Our target is a HEAT repeat domain-containing protein from Actinomycetes, and the sequence we use may be just one domain of it. The site spreads over several helices and neighboring loops, with a largely hydrophobic stretch on one side and a mixture of charged, polar and aromatic residues on the other.

Here is the target: MANLLAWFPEYAPTSIPLLTSFVADEGTPAAAATGLVALGLLGEPSVVPSVRRYLDSPFDELRWASAFALTRLGVTDPGVTDALTAALAHPPARSEEMMFLGGDHLGLAAMALTRTPAATTPRAIDAMLAGLANRTDSEKYYLASELFTLVFPADACEVPRSFGGLSRMQQRVIRFVAEREPSVWPSTAMYALRQWNIPTLHADLRTYVGAGPREQ

And here is the starting design, a helical minibinder of 89 residues: SDYAAAVAGDRVLYDLSLYASALVFLLVFGIISDEEFEKLKDAAEKEAEKKLKRIADKYNYDGYDEMVKPAKSIIKKVKKKAERLRRRR

A model of the two together, with the target as the first chain:
Amino acid sequence: MANLLAWFPEYAPTSIPLLTSFVADEGTPAAAATGLVALGLLGEPSVVPSVRRYLDSPFDELRWASAFALTRLGVTDPGVTDALTAALAHPPARSEEMMFLGGDHLGLAAMALTRTPAATTPRAIDAMLAGLANRTDSEKYYLASELFTLVFPADACEVPRSFGGLSRMQQRVIRFVAEREPSVWPSTAMYALRQWNIPTLHADLRTYVGAGPREQ
Amino acid sequence: SDYAAAVAGDRVLYDLSLYASALVFLLVFGIISDEEFEKLKDAAEKEAEKKLKRIADKYNYDGYDEMVKPAKSIIKKVKKKAERLRRRR
Repeated sequence: MANLLAWFPEYAPTSIPLLTSFVADEGTPAAAATGLVALGLLGEPSVVPSVRRYLDSPFDELRWASAFALTRLGVTDPGVTDALTAALAHPPARSEEMMFLGGDHLGLAAMALTRTPAATTPRAIDAMLAGLANRTDSEKYYLASELFTLVFPADACEVPRSFGGLSRMQQRVIRFVAEREPSVWPSTAMYALRQWNIPTLHADLRTYVGAGPREQ
Repeated sequence: SDYAAAVAGDRVLYDLSLYASALVFLLVFGIISDEEFEKLKDAAEKEAEKKLKRIADKYNYDGYDEMVKPAKSIIKKVKKKAERLRRRR
């Protein structure tokens, strides 16, 4: 991935001080959060101290946006992963300012979290599943793509024959999907299911899950 | 594999969406001019298409045209967003 500054380095001396001042002075949390995301995308490591202090902000928007930016800057300590999991479990209210980034902070938070060492912890997986709950297909597209490609890797050499052969993490994700109303999933999720011998037709998926442990 | 190509392509498209949205932000706050915005937008589109072509070649994936279509759609949406925001100041 090339950052914006790598393409047009002449804008760095102007953009970073202006964005840093904008974030510090802006009274609207959603607008300030957008500035933090932009700082992360620019990729200049020297902004880390300025961005890091927003992990403790009283505003949900600033906490997750600073965590996203820090992940892009290579910082993945527990404070960062805590902010990302909180945003997925308890998403902040949407605003028009956040819509500049495709309107999907769930996708942004998932993209950042899945690139941290904490990505496969039960807490992170549960947070991503919570983010999927009660969402329209368009609202959860990138979150679903990130979750499925994390949990069902494309480079697996051996795949199980049955639900019971899946890991506990994998079983939890598939049970979540089977227990809910049918959804339209992104192509990556459908490819993941097919490569892992998991039925894509919802009725077959429910049978697949029921053939595992004898609980239903 | 087709799965690996789809994952890599999806990540390029998501990065394109983020960078294009950041360009709108820089334009709205006066950090870059309209001319600079158009230049950077076109460069981002070209870079994304180049990465998608590289992915299709790497995985011997014949769906390149289907990966490029969303990239053009992203750029079209960003251009419309920029025009709308310029009208509102």

Every structure and every effect on binding described here is a computational prediction, not an experimental measurement. Each trial mutates the best design so far, which we call the template, and is compared with it.

We begin with I31K and L85I, and the modelled interaction stays about as strong. In the binder's loop, I31 lies against target S15, L18 and L19, while lysine keeps only the contact with target L18. The new I85, in the binder's third helix, just grazes target M99. The starting design remains the template.

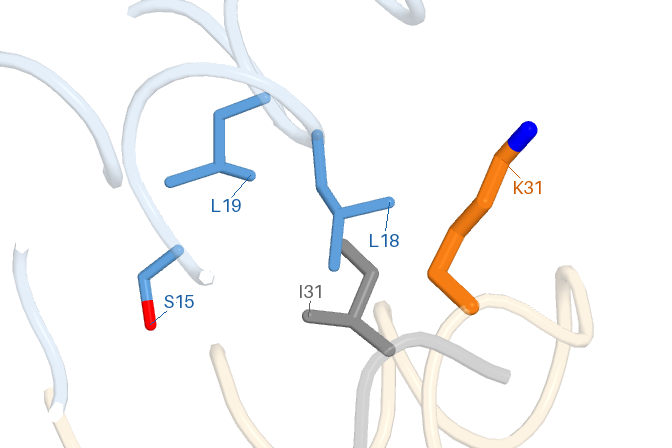
I31K is shown near target S15, L18 and L19, with the old side chain gray, the new one orange and the target residues blue. Throughout, dashed lines are the polar contacts of just the one model drawn; the description keeps to bonds found in a majority of the models.

With Y19P and E36R, the modelled interface is again no better or worse. In the binder's first helix, Y19 hydrogen-bonds to the backbone of target A2 and touches target N3, L4 and L41. Proline instead meets target W7 and F8, and the binder shifts. In the second helix, R36 keeps the hydrogen bond to target Y11 and adds a salt bridge to target E10, while binder D15 loses its bridge to target R72. Gains and losses may cancel, and we keep neither mutation.

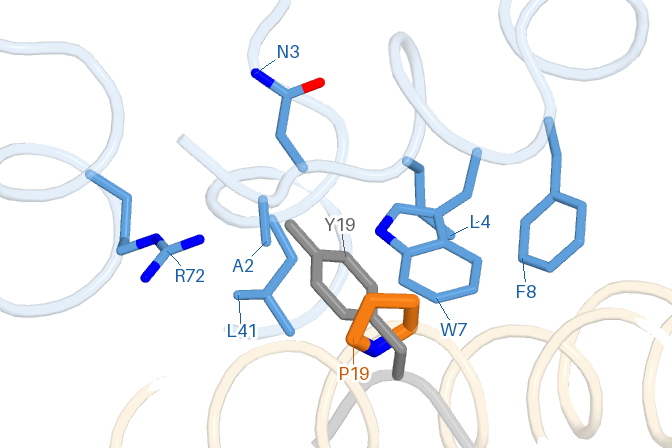
Y19P is shown with target A2, N3, L4, W7, F8 and L41.

Now take A6L with Y19E: this design is expected to be a stronger binder. Leucine keeps alanine's contact with target Y191 and offers the ring more hydrocarbon surface. Glutamate gives up the tyrosine's contacts and touches target M1, while binder A22 reaches target L4. Binder D10, Y14 and D15 all lose polar interactions, so the benefit may lie in a better fit, though we cannot assign it to either mutation. Both enter the template.

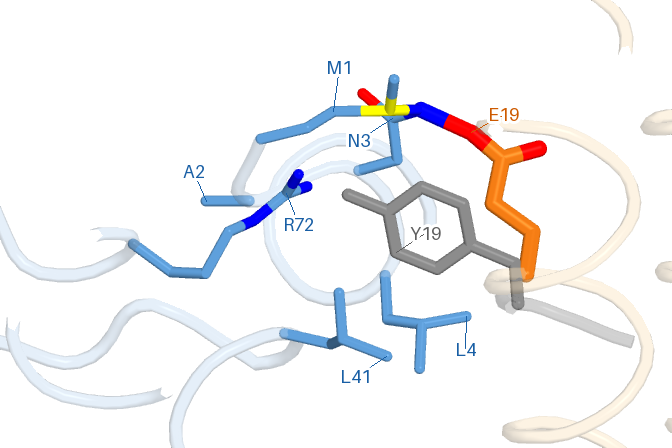
Y19E is shown with target M1, A2, N3, L4 and L41.

Next come the first-helix neighbors Y14K and D15E, and the modelled interaction gets stronger. Binder Y14 rests against target M111. Lysine preserves that contact, touches target Y142, hydrogen-bonds to target S145 and forms a salt bridge with target E146. Glutamate, longer than aspartate, still touches target M1 and now pairs with target R72 and R115. Complementary charges plausibly explain the joint gain, and we carry both mutations forward.

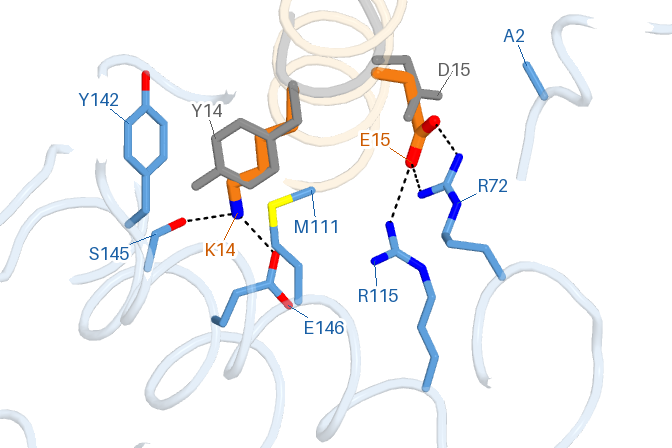
Y14K and D15E appear with target R72, M111, R115, Y142, S145 and E146.

S1N with E19W makes no real difference to the modelled interface. The binder's first residue loses a marginal contact with target Q195. At position 19, glutamate touches target L4 in this template, whereas tryptophan lies against target W7 and F8. That aromatic pairing brings no net benefit, so the template stands.

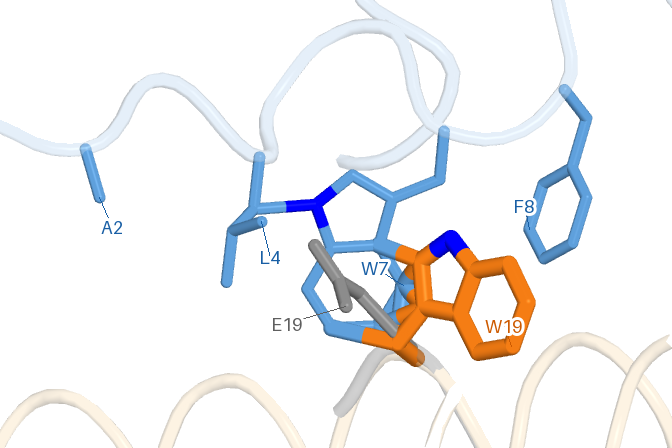
E19W is shown beside target A2, L4, W7 and F8.

When we make L6A and L18D, the modelled interface deteriorates sharply. Alanine still touches target Y191. Binder L18, midway along the first helix, sits against target L41 and F100, and aspartate trades the F100 contact for target W7. The hydrogen bond from binder K14 to target S145 goes, as does the bridge from binder E15 to target R72. Placing a charge among hydrophobic residues is probably costly, although the smaller residue 6 may contribute. We discard the pair.

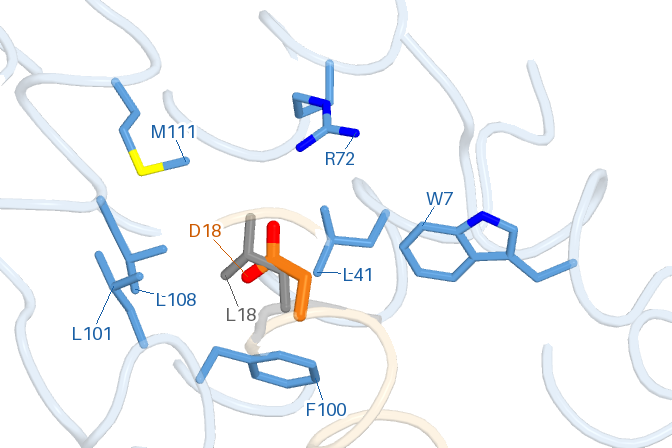
L18D is shown among target W7, L41, F100, L101 and L108.

The design carrying R11F and L18S is expected to be a much weaker binder. Phenylalanine removes a positive charge from beside target R115 and touches both that residue and target M1. Serine keeps target L41 but no longer reaches F100, and binder E15 again loses its bridge to target R72. Since serine is uncharged, losing hydrophobic bulk at position 18 may be harmful in itself. Neither mutation is kept.

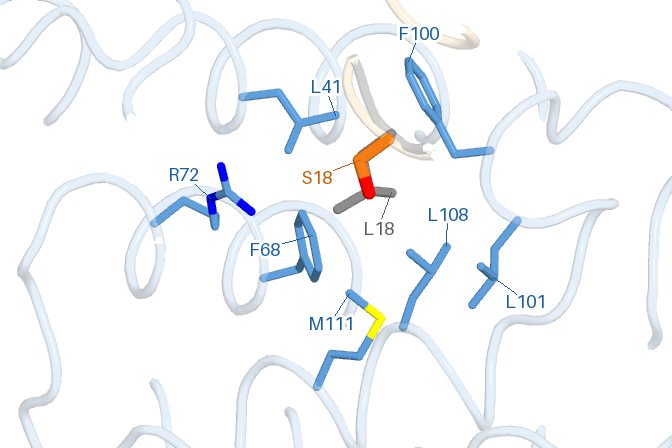
L18S appears with target L41, F68, R72, F100 and L108.

F29I and L40M leave the modelled interaction essentially unchanged. Isoleucine, at the end of the first helix, takes over the contact with target F22. Methionine, in the second helix, keeps target F8 and adds Y11, which binder I32 lets go. These hydrophobic exchanges seem tolerated, but the template stays as it is.

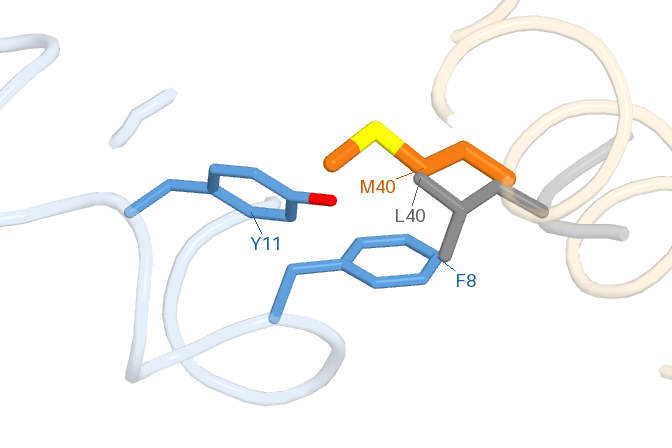
L40M is shown beside target F8 and Y11.

With E19K and S21V, the modelled interaction gets much weaker. Residue 19 reverses its charge and moves from target L4 to W7. Binder S21 hydrogen-bonds to the backbone of target M99, which valine's side chain cannot do, although it touches target F100 and L101. Binder L18, A22 and V24 also lose contacts with this target loop. The small serine may help seat the helix there, but we cannot exclude an effect of the lysine. We drop both.

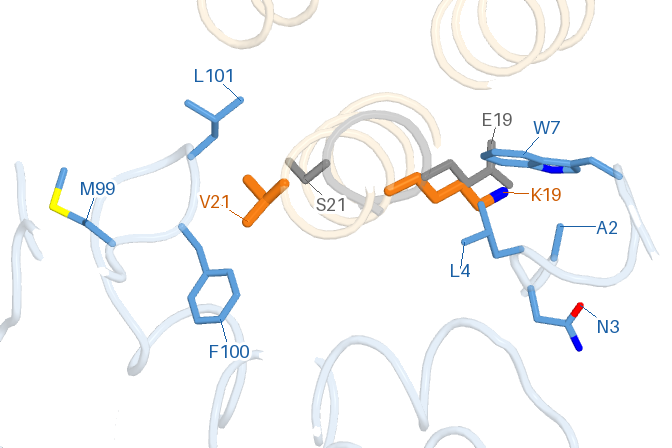
S21V and E19K appear with target L4, W7, M99, F100 and L101.

We turn to L6V and A22L, and the modelled interface improves. Valine retains target Y191 and adds T188. In the first helix, A22 touches only target F100, whereas leucine also reaches target L4, A38 and L42. It appears to fill hydrophobic space that alanine leaves empty, though this trial does not separate its contribution from valine's. Both join the template.

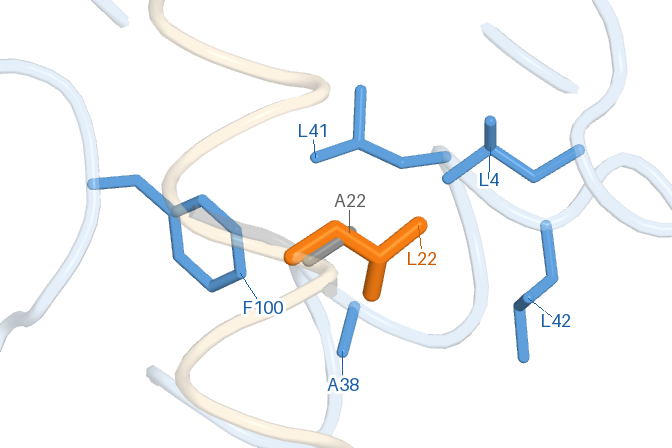
A22L is shown among target L4, A38, L41, L42 and F100.

After V24T and E47D, the design is expected to bind about as well as before. Threonine is shaped much like valine and keeps its contact with target M99. In the second helix, the shorter aspartate loses glutamate's contact with target W7, which suggests that this contact matters little. The template is unchanged.

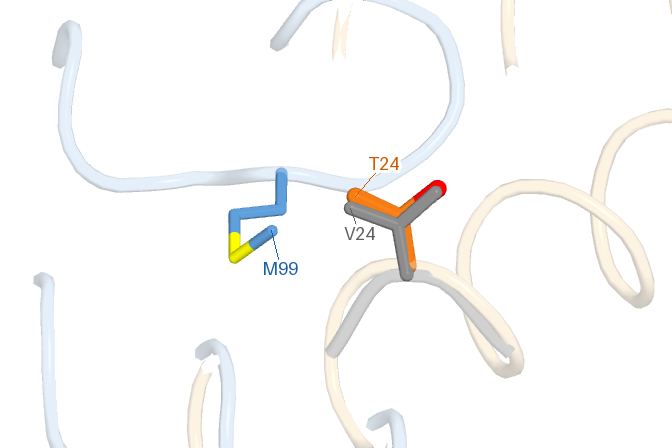
V24T is shown next to target M99.

Under E15Q and A43M, the modelled interface also holds steady. Glutamine replaces the salt bridge to target R72 with a hydrogen bond, so a neutral polar partner may suffice there. In the second helix, alanine sits against target W7, while the larger methionine only brushes W7 and F8. We adopt neither.

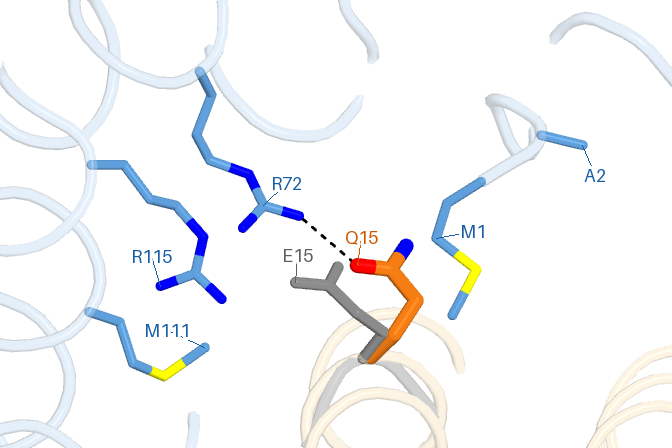
E15Q appears with target M1, R72, M111 and R115.

Now consider R11E with F25D, for which the modelled interaction is about the same. Glutamate turns a like-charge encounter with target R115 into a salt bridge, but it also sits near the negative target E146. Binder F25 lies against target L19, T34, A38 and M99, a patch that aspartate hardly reaches. The new bridge might offset the lost packing, but the contacts do not clearly explain this tolerance. We stay with the template.

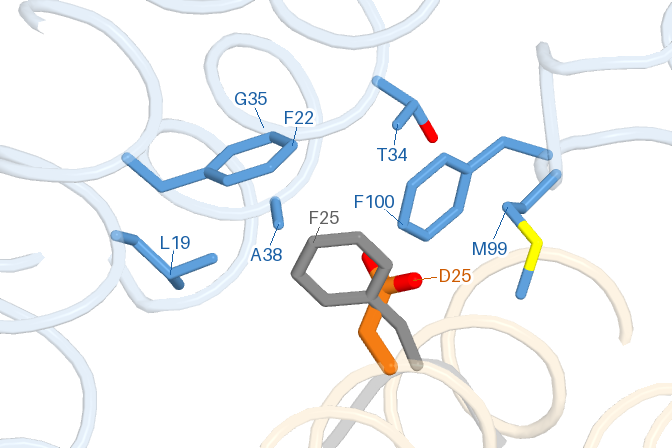
F25D is shown among target L19, F22, T34, A38, M99 and F100.

R11I and E19D produce no appreciable change in the modelled interface. Isoleucine removes the positive charge near target R115 but finds no steady partner. Aspartate gives up target M1 and only skims L4, and binder K14 loses its hydrogen bond to target S145. Relieving the apparent repulsion brings no gain in this combination, which we set aside.

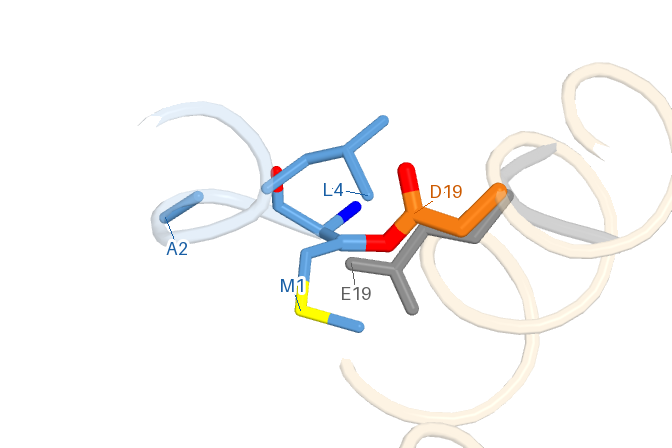
E19D is shown near target M1, A2 and L4.

With D2T and L23M, we have a design expected to be neither a stronger nor a weaker binder. At the start of the first helix, threonine touches target Y191 just as aspartate does. Further along, leucine's contact with target L4 gives way to glancing methionine contacts with target L4 and F8. Both positions seem to allow some latitude, and the template stands.

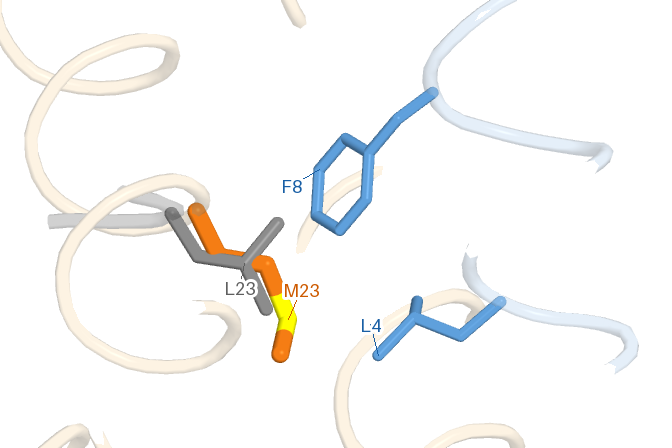
L23M appears beside target L4 and F8.

For L18K and E47Q, the modelled interface deteriorates greatly. In the template, binder L18 meets target L41 and F100, and binder E47 meets target W7. The variant cannot be placed reliably on the target, so we have no new contacts to interpret. Since position 47 tolerates aspartate, the likelier cause is a charged lysine in the leucine's hydrophobic surroundings. We keep neither mutation.

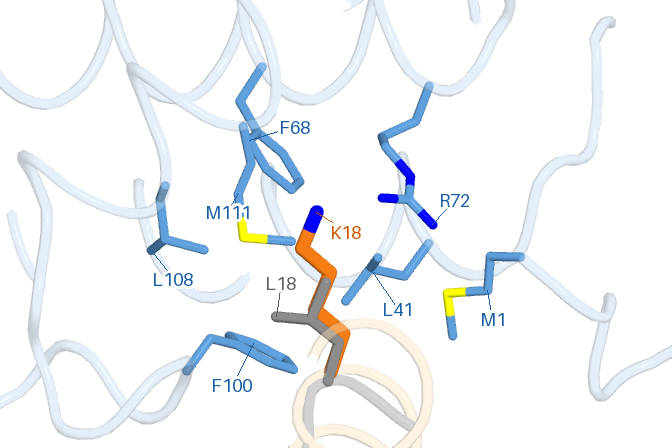
L18K, with the variant laid onto the template's pose, is shown with target L41, F68, R72, F100 and L108.

D10S and E36M leave the modelled interaction about where it was. Binder D10 hydrogen-bonds to target S145 and touches T188, and the shorter serine scarcely reaches either. Methionine stays against target Y11 but lacks glutamate's hydrogen bond to it. Neither bond seems essential, and the template is retained.

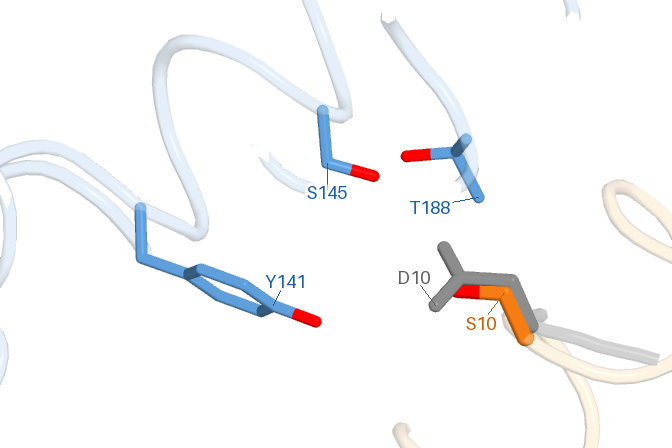
D10S is shown with target Y141, S145 and T188.

The best design overall is therefore the template that emerges from L6V and A22L. Relative to the start it carries A6V, Y14K, D15E, Y19E and A22L. It is expected to be a much stronger binder, and its interface is predicted with confidence.

Here is its sequence: SDYAAVVAGDRVLKELSLEASLLVFLLVFGIISDEEFEKLKDAAEKEAEKKLKRIADKYNYDGYDEMVKPAKSIIKKVKKKAERLRRRR

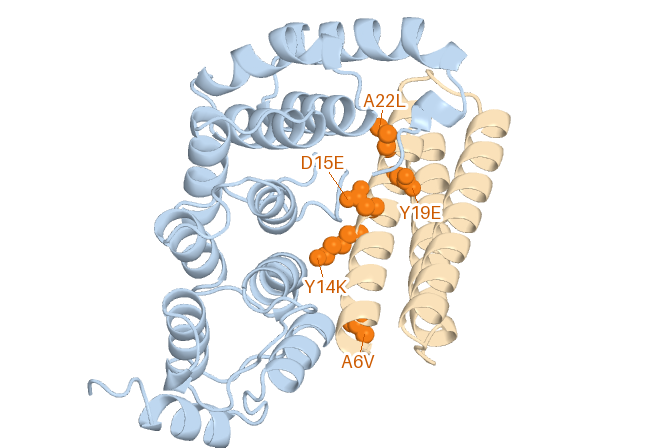
The whole final complex is shown with the target pale blue, the binder pale orange and the side chains that differ from the start as orange spheres.

So what does this target want? The predictions favor a long first helix with a hydrophobic center: leucine at binder position 18 against target L41 and F100, and leucine at 22 reaching target L4, A38 and L42. Between them, a small serine at 21 bonds to the backbone of target M99. Toward the charged patch, they favor lysine at 14 for target E146 and glutamate or glutamine at 15 for target R72, with valine or leucine at 6 against target Y191. The binder's loop and second helix add contacts that seem to tolerate substitution.

The predictions argue most consistently against a charged or small polar residue at binder position 18. They also disfavor combining lysine at 19 with valine at 21, although position 19 otherwise accepts quite varied side chains. Because the mutations come in pairs, each preference for a single position remains an inference.